Client: This site on a DinB-like domain-containing protein from Aureispira mixes greasy and aromatic side chains with histidines, lysines and exposed loop backbone. How does a minibinder cover the nonpolar parts without stranding the polar ones?

The target is: MNLTAIINELETWIPKRELFNKEVTNSSIGWQISHSLKVINGVAKLLPKSNPADYKWQFNFARILILTTGNIPRGRAKAPKIVQPKEDEMTEDNLQELFAETKKNLAIALKTPPKAHFDHPYFGLLKRDKAFRFLAIHTRHHLKIIEDVAKRMN

The starting binder is: DEESLMRRMMRSMAENAARMLRRAARSDDDDGERLRFAIFFFYDFADYFFGDGSDDFYRLLLRLLRR

The two are predicted to dock like this:
């Protein structure tokens, strides 16, 4: 599933943003949406700022494992406050604005050269298409959490 | 096995984080600012990967930074 399709699916969850279930996660669906978009938007802003000529492949076990398996293990701990969305960021209007900003920045990132990259704190250098794959894997991870929250409300 | 795989993952992530933090601390230019932004945005990702084991990750990271 490509990143654009995953973002569109994530957007369909805005009406249920206030739902949460502590048996699945310590945060609301709105938190999951906002966090996912902040990560996508942050990476999308970094790719155009890179110099493609500076890209050099480096071995990184965690990066290779995540990109090969396509899965992020699900933890139960809350995200730290630094990346945690604030409550006013989870309103319908603010989520809609964040989606619009993210789609705009992603459109710009899609036009960068193939060796555009960013330096992930844990995975090292991610070239443009690997960065998009990472974002798809990361966002799908949160989408699965959202789906579990919604299903367990039965 | 799964525990051995997760320990290799933890070491890989901590080693790269230590490298990036040292590089960000040494640079005042635009490259350093981009590294600090990426660190600020992503450094807590370990809590998702390790859950209750994240204390072990942060202890390893601090040890690597002292070298």
């Amino acid at each position: 599933m490509n990143l654009t399709a995953i973002i569109n699916e994530l957007e369909t969850w805005i009406p249920k943003r206030e739902l949460f279930n502590k048996e699945v996660t310590n945060s609301s669906i709105g938190w999951q949406i906002s966090h996912s978009l902040k990560v996508i938007n942050g990476v999308a802003k970094l790719l155009p700022k890179s110099n493609p000529a500076d890209y050099k492949w480096q071995f990184n076990f965690a990066r290779i494992l995540i990109l090969t398996t396509g899965n992020i293990p699900r933890g139960r701990a809350k995200a730290p406050k630094i990346v945690q969305p604030k409550e006013d960021e989870m309103t319908e209007d603010n989520l809609q604005e964040l989606f619009a900003e993210t789609k705009k920045n992603l459109a710009i990132a899609l036009k960068t050269p193939p060796k555009a990259h960013f330096d992930h704190p844990y995975f090292g250098l991610l070239k443009r298409d690997k960065a998009f794959r990472f974002l798809a894997i990361h966002t799908r991870h949160h989408l699965k959490i959202i789906e579990d929250v919604a299903k367990r409300m039965n | 096995d799964e525990e051995s795989l997760m320990r290799r993952m933890m070491r890989s992530m901590a080693e790269n984080a230590a490298r990036m933090l040292r590089r960000a601390a040494r640079s005042d230019d635009d490259d350093g600012e981009r590294l600090r932004f990426a660190i600020f945005f992503f450094y807590d990702f370990a809590d998702y990967f390790f859950g209750d084991g994240s204390d072990d990750f942060y202890r390893l990271l601090l040890r690597l930074l002292r070298r």

Consultant: We can compare mutations against a baseline, the best design so far. All structures and binding effects here are model predictions, not experimental findings.

Client: What do p.Ser12Asn and p.Phe49Leu do to the starting binder?

Consultant: Predicted affinity is lower. In the baseline, Ser12 on the binder's first helix hydrogen-bonds to target Asn60 and the Ala62 backbone, while Phe49 on its second helix rests against target Ile66, Ile72 and Phe123. The variant has no reliable pose, so the cause stays open.

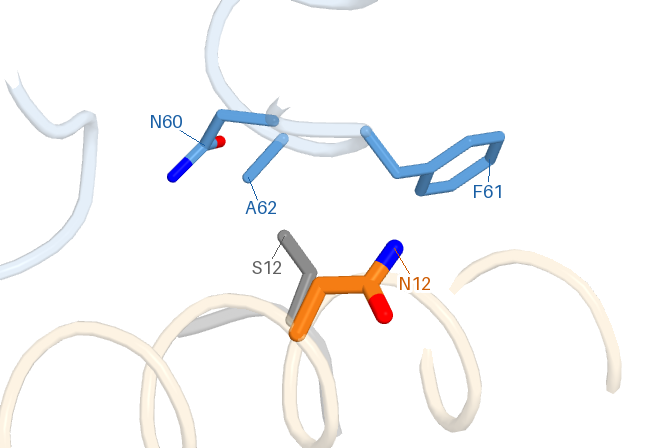
The p.Ser12Asn variant is laid onto the earlier pose near target Asn60, Phe61 and Ala62, with the old side chain gray, the new one orange and target residues blue. Throughout, dashed lines are the polar contacts of just the one model drawn; the description keeps to bonds found in a majority of the models.

Client: What about p.Phe41Leu with p.Tyr48Asp?

Consultant: This design has higher predicted affinity and becomes the baseline. Leu41 keeps the contact with target Val39 and adds Phe118 and Pro121. Position 48 trades ring packing on target Trp31 and His142 for a backbone hydrogen bond with Gly75. Leucine may fit its nonpolar patch better, but either mutation could be responsible.

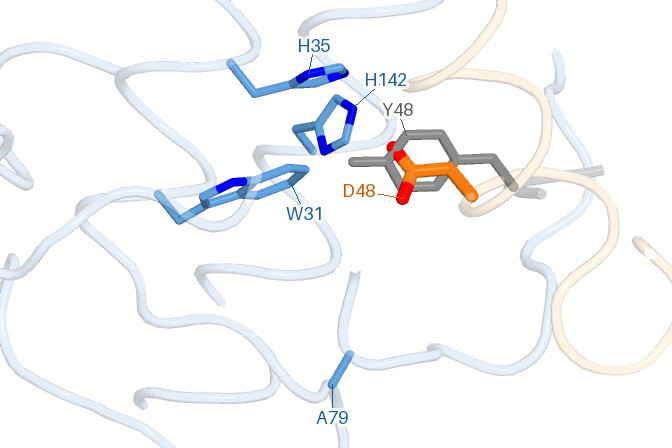
The p.Tyr48Asp mutation is shown with target Trp31, His35, Ala79 and His142.

Client: And p.Met20Phe with p.Phe42Ile?

Consultant: Predicted affinity is much higher, and both are carried forward. Phe20, on the first helix, adds target His120 to methionine's contacts with Asp119 and Pro121. Ile42 holds on to target Tyr122 and also reaches Pro121. Together they plausibly enclose that proline more snugly.

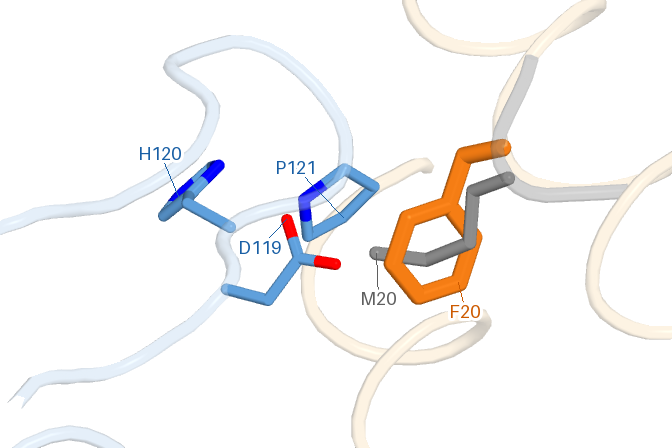
Target Asp119, His120 and Pro121 accompany p.Met20Phe.

Client: How do p.Met9Ser and p.Asp48Gln fare?

Consultant: They give much lower predicted affinity. Met9 lies against target Ala62 and Leu65, whereas little Ser9 only grazes Phe61. Gln48 keeps aspartate's hydrogen bond to target His141 but loses the backbone bond with Gly75. Lost nonpolar cover and lost charge beside the histidines are both candidates.

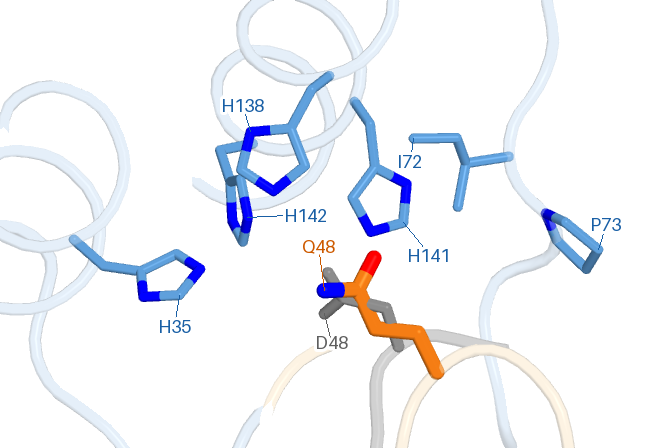
The p.Asp48Gln mutation appears with target residues including His35, His138, His141 and His142.

Client: What happens with p.Phe49His alone?

Consultant: Predicted affinity is lower. His49 gains hydrogen bonds to target His141 and the Pro73 backbone, but gives up phenylalanine's packing on Ile66 and Phe123. Binder Phe45 also loses target Phe134 and His138. The new bonds apparently cannot repay the loss of hydrophobic contact.

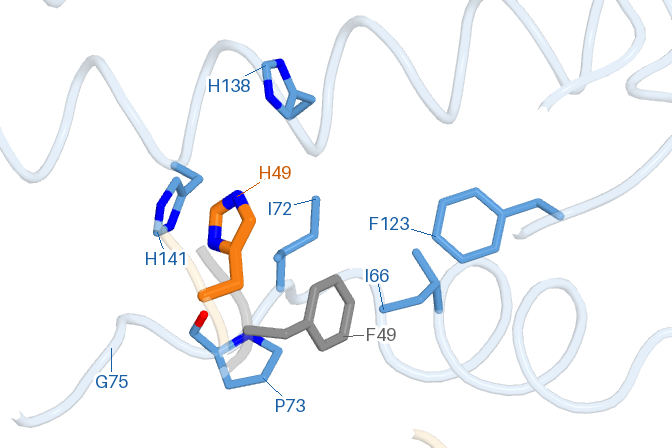
Target Ile66, Ile72, Pro73, Phe123 and His141 are drawn around p.Phe49His.

Client: Suppose we combine p.Arg8Ala and p.Leu41Lys?

Consultant: The pair leaves predicted affinity far lower. Ala8 still touches target Phe61, as arginine does. Lys41 abandons target Val39 and Phe118, only skimming Pro121, and the binder shifts position. A charge on that greasy patch is the likelier culprit, though it is not isolated.

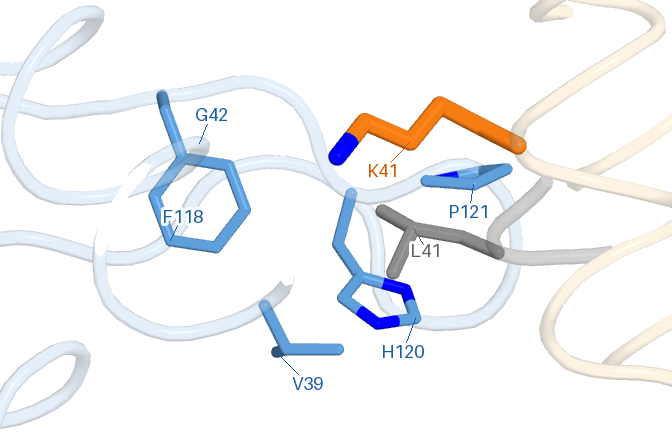
The p.Leu41Lys mutation is shown near target Val39, Phe118 and Pro121.

Client: What of p.Phe37Leu, p.Leu41Ala and p.Asp52Glu?

Consultant: Here predicted affinity is lower. Phe37, on the second helix, spans target Val39, Gly42, Val43, Leu46 and Phe118, while Leu37 merely brushes Leu46 and Pro121. Ala41 retains only Pro121. In the binder's loop, Glu52 meets target Lys78 just as aspartate does. The smaller side chains probably leave the patch underfilled.

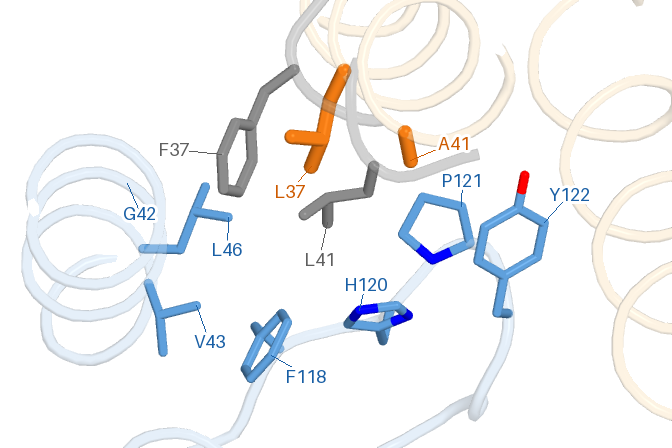
Target Gly42, Val43, Leu46, Phe118 and Pro121 appear with p.Phe37Leu and p.Leu41Ala.

Client: And p.Phe20Asn together with p.Leu41Met?

Consultant: Predicted affinity is much lower. Met41 keeps leucine's partners and adds target His120 and Phe134. Asn20 hydrogen-bonds to the target's Asp119 backbone and still touches Pro121, but lets go of His120. Losing the ring may matter more than methionine's extra reach.

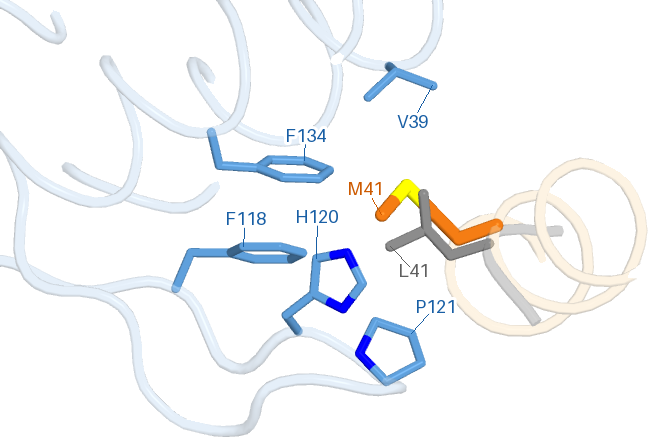
The p.Leu41Met mutation is drawn with target Val39, Phe118, His120, Pro121 and Phe134.

Client: How about p.Leu5Arg with p.Leu41Arg?

Consultant: That design has far lower predicted affinity. Baseline Leu5 rests on target Leu65, and Leu41 on Val39, Phe118 and Pro121. Bulky charges would be expected to suit neither spot, but the variant's placement is too uncertain to describe new contacts.

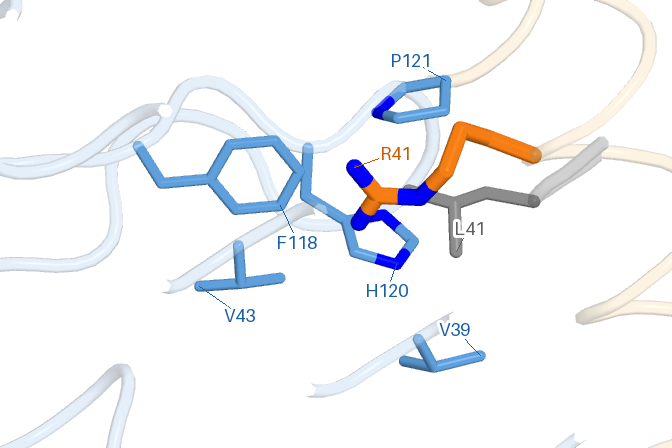
The p.Leu41Arg variant is laid onto the earlier pose near target Val39, Phe118 and Pro121.

Client: What does p.Phe20Asn do by itself?

Consultant: Predicted affinity is again much lower. Asn20 hydrogen-bonds to both the side chain and backbone of target Asp119, yet loses His120, and binder Leu5, Met6 and Arg8 lose contacts further along the helix. A broad nonpolar face seems worth more here than those bonds. This mutation could also explain the earlier paired result, leaving Met41 unjudged.

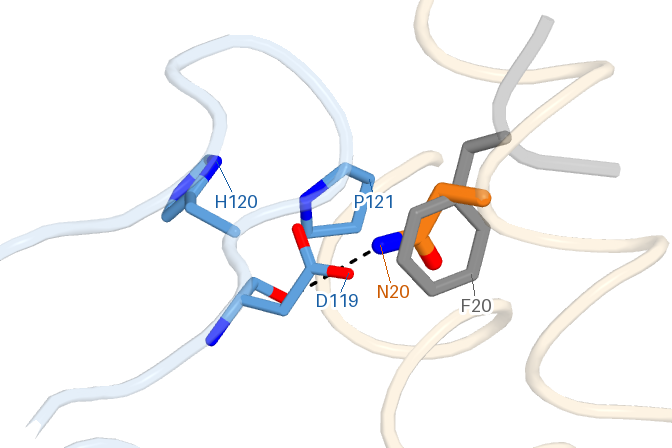
Target Asp119, His120 and Pro121 are shown beside p.Phe20Asn.

Client: What follows from p.Ala17Phe, p.Phe37Arg and p.Phe57Leu?

Consultant: Much lower predicted affinity, with no dependable pose. In the baseline, Ala17 makes a backbone hydrogen bond with target Pro121, and both it and third-helix Phe57 touch Tyr122. Crowding at 17, charge on the nonpolar patch under 37, or lost ring contact at 57 could each contribute.

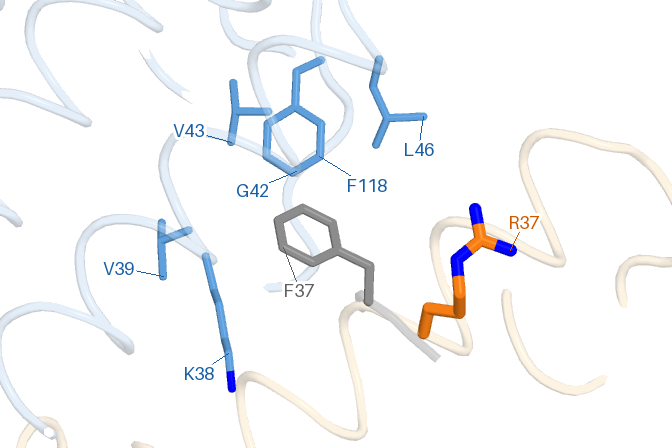
The p.Phe37Arg variant is laid onto the earlier pose near target Val39, Gly42, Val43, Leu46 and Phe118.

Client: And p.Glu33Ser?

Consultant: Predicted affinity is essentially unchanged, so the baseline stays. Binder Glu33 forms a salt bridge with target Lys45, while serine has no lasting partner. The bridge seems to contribute little, perhaps because water competes for both charges.

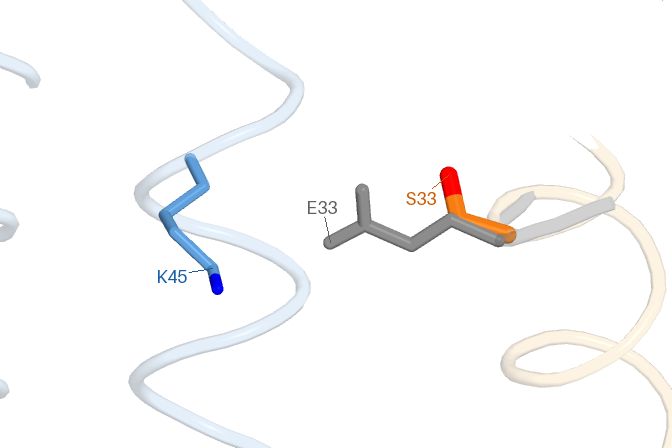
The p.Glu33Ser mutation appears beside target Lys45.

Client: What about p.Leu41Phe with p.Asp52Gly?

Consultant: For this pair, predicted affinity is far lower. Phe41 gains target His120 and Phe134 but loses Phe118, and binder Phe37 loses target Val39. Gly52 drops the contact with target Lys78. The ring may crowd its neighbour, or glycine may loosen the binder's loop.

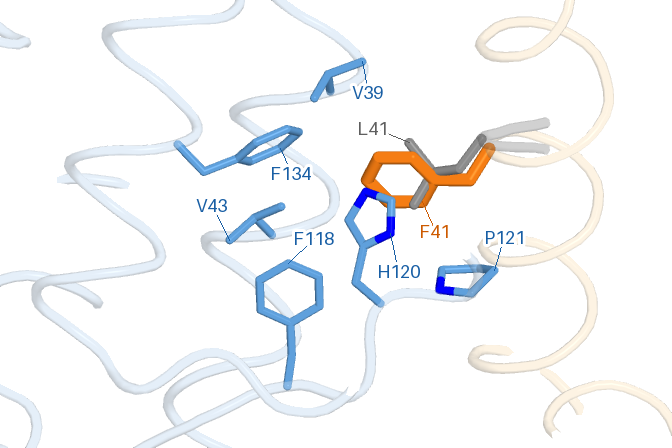
Target Val39, Phe118, His120, Pro121 and Phe134 are drawn with p.Leu41Phe.

Client: How do p.Met13Glu, p.Arg34Ile and p.Phe40Tyr turn out?

Consultant: Predicted affinity is much lower. Glu13 still touches target Tyr122, and Ile34 settles on Leu46, which arginine only grazes. Tyr40 hydrogen-bonds to target His35, exchanging Val39 for Val83. Binder Leu5, Met6 and Arg8 lose contacts. A carboxylate against the Tyr122 ring may be costly, but these mutations are not separated.

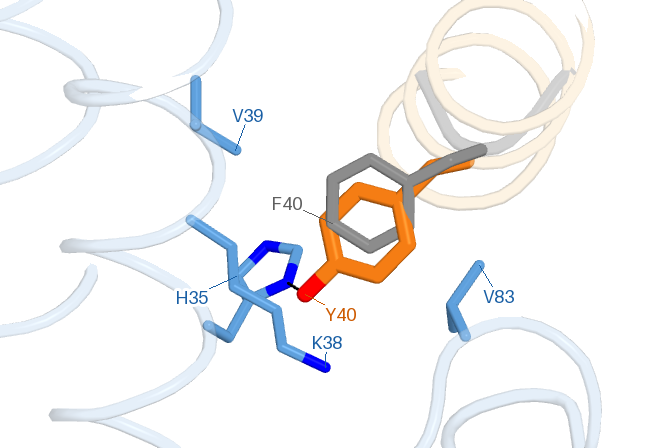
The p.Phe40Tyr mutation is shown with target His35, Lys38, Val39 and Val83.

Client: And p.Met9Leu, p.Asn16Gln and p.Asp44Gln?

Consultant: Predicted affinity is higher, making this the baseline. Leu9 preserves the packing on target Ala62 and Leu65. Gln16 swaps a hydrogen bond to the target's Tyr122 backbone for one to Asn60, and reaches Gly124. Gln44 keeps the bond to target His35, loses the one to His138 and touches Trp31. The longer side chains may help, but none earns individual credit.

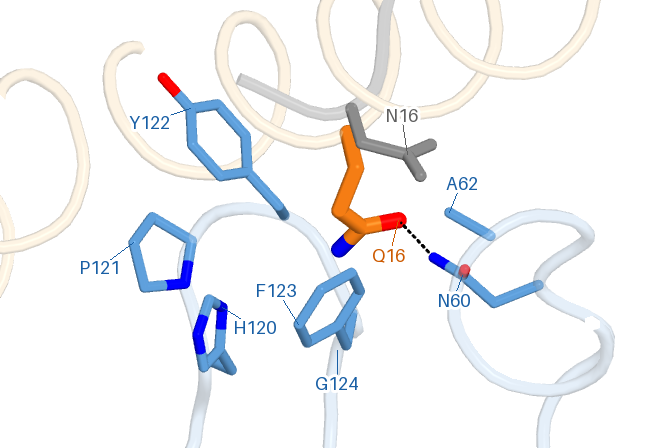
The p.Asn16Gln mutation appears with target residues including Asn60, Tyr122 and Gly124.

Client: What does p.Gln16Tyr do?

Consultant: It gives higher predicted affinity and joins the baseline. Tyr16 hydrogen-bonds to target Asp119 instead of Asn60, and covers Pro121 as well as Tyr122 and Gly124. Binder Met13 gains target Phe123, and Phe20 regains His120. Tyrosine plausibly suits this loop because its ring supplies packing while its hydroxyl serves the nearby acid.

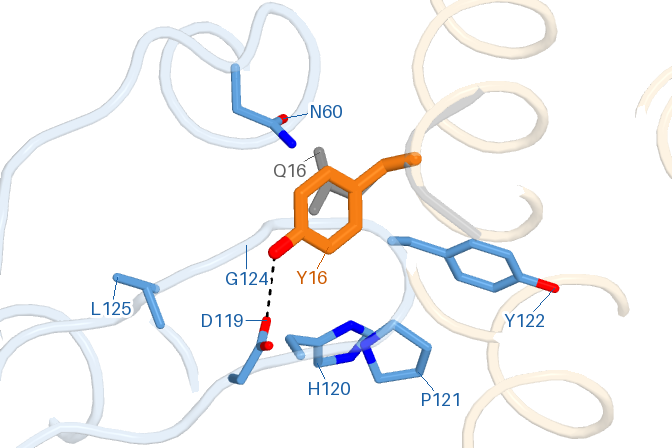
Target Asn60, Asp119, Pro121, Tyr122 and Gly124 are drawn around p.Gln16Tyr.

Client: What about p.Tyr16Gln, p.Phe49Val and p.Gly53Ser?

Consultant: Together they yield lower predicted affinity. Gln16 retains only target Tyr122. Val49 keeps target Pro73 and gains a backbone bond with Gly75, but loses Ile66, Ile72 and Phe123. Neither residue at 53 makes a lasting target contact. The result fits the earlier preference for tyrosine at 16 and phenylalanine at 49.

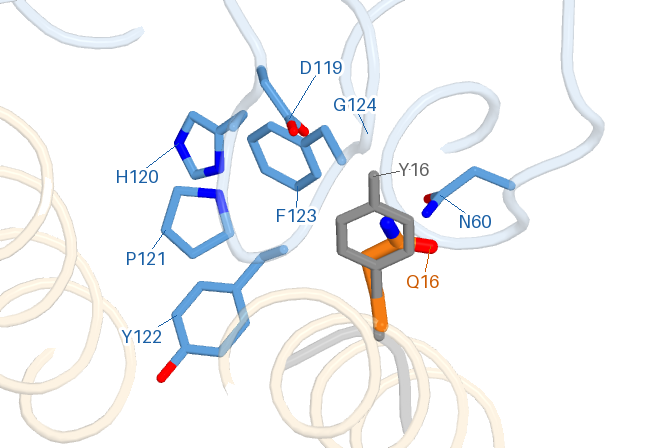
The p.Tyr16Gln mutation is shown with target residues including Asp119, Pro121, Tyr122 and Gly124.

Client: And p.Phe40Tyr on its own?

Consultant: Predicted affinity stays about level, and the baseline keeps Phe40. Tyrosine gains a hydrogen bond to target His35 and keeps Lys38, but loses Val39, while binder Asp47 and Asp52 lose backbone bonds to the target. The trade looks even. That points toward p.Met13Glu or p.Arg34Ile in the earlier triple, although its baseline differs.

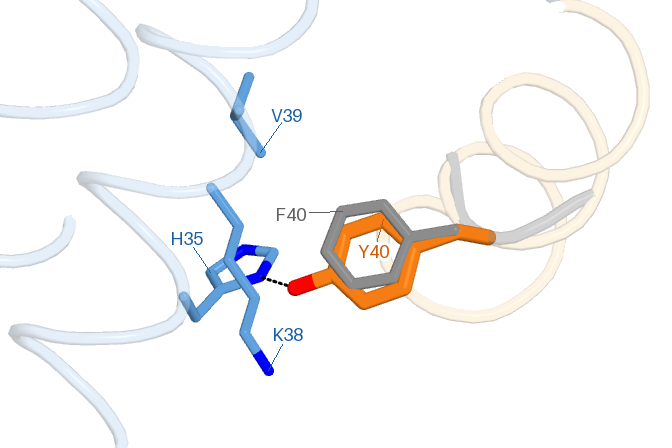
Target His35, Lys38 and Val39 accompany p.Phe40Tyr.

Client: What happens with p.Ala38Glu?

Consultant: Predicted affinity is lower. Ala38, on the second helix, only skims target Pro121. Glutamate reaches target Phe118 without finding a salt bridge, and binder Phe20 loses His120. An unpaired charge beside that nonpolar patch is probably unwelcome.

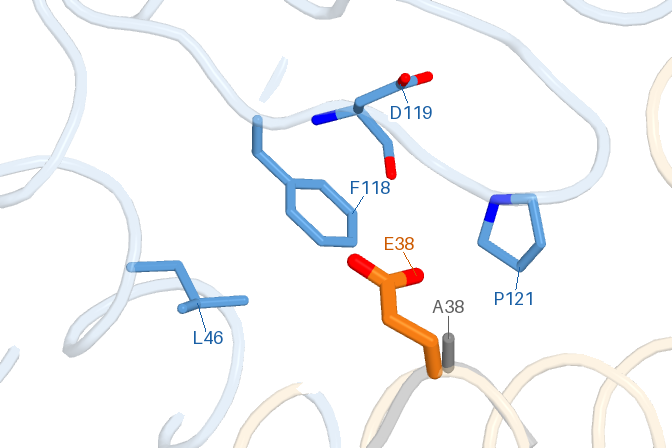
The p.Ala38Glu mutation appears with target Leu46, Phe118, Asp119 and Pro121.

Client: Which design is best overall?

Consultant: The one carrying p.Met9Leu, p.Asn16Tyr, p.Met20Phe, p.Phe41Leu, p.Phe42Ile, p.Asp44Gln and p.Tyr48Asp. Its predicted affinity is much higher than the starting binder's, and its interface is modelled with confidence.

Its sequence is: DEESLMRRLMRSMAEYAARFLRRAARSDDDDGERLRFAIFLIYQFADDFFGDGSDDFYRLLLRLLRR

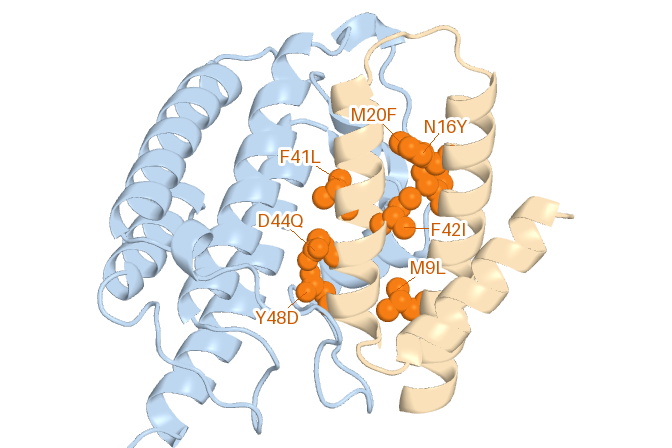
The whole final complex shows the target in pale blue and the binder in pale orange, with side chains that differ from the start as orange spheres.

Client: So what does this target want from a binder?

Consultant: The predictions favor close, largely nonpolar cover of the target's stretch from Phe118 to Gly124. Single mutations give the clearest support: binder Tyr16 over Pro121 with its hydroxyl on Asp119, Phe20 across His120 and Pro121, and Phe49 against Ile66, Ile72 and Phe123.

Combined mutations more tentatively favor a large aromatic at binder position 37, leucine at 41, isoleucine at 42, and a nonpolar side chain at 9 facing target Ala62 and Leu65. Binder Gln44 and Asp48 offer polar partners for the target's histidines, while the salt bridge from 33 and a hydroxyl at 40 appear optional.

The predictions argue against charge at binder position 38 and probably at 37 and 41, against shrinking the nonpolar anchors, and against trading the phenylalanine at 20 or 49 for extra hydrogen bonds.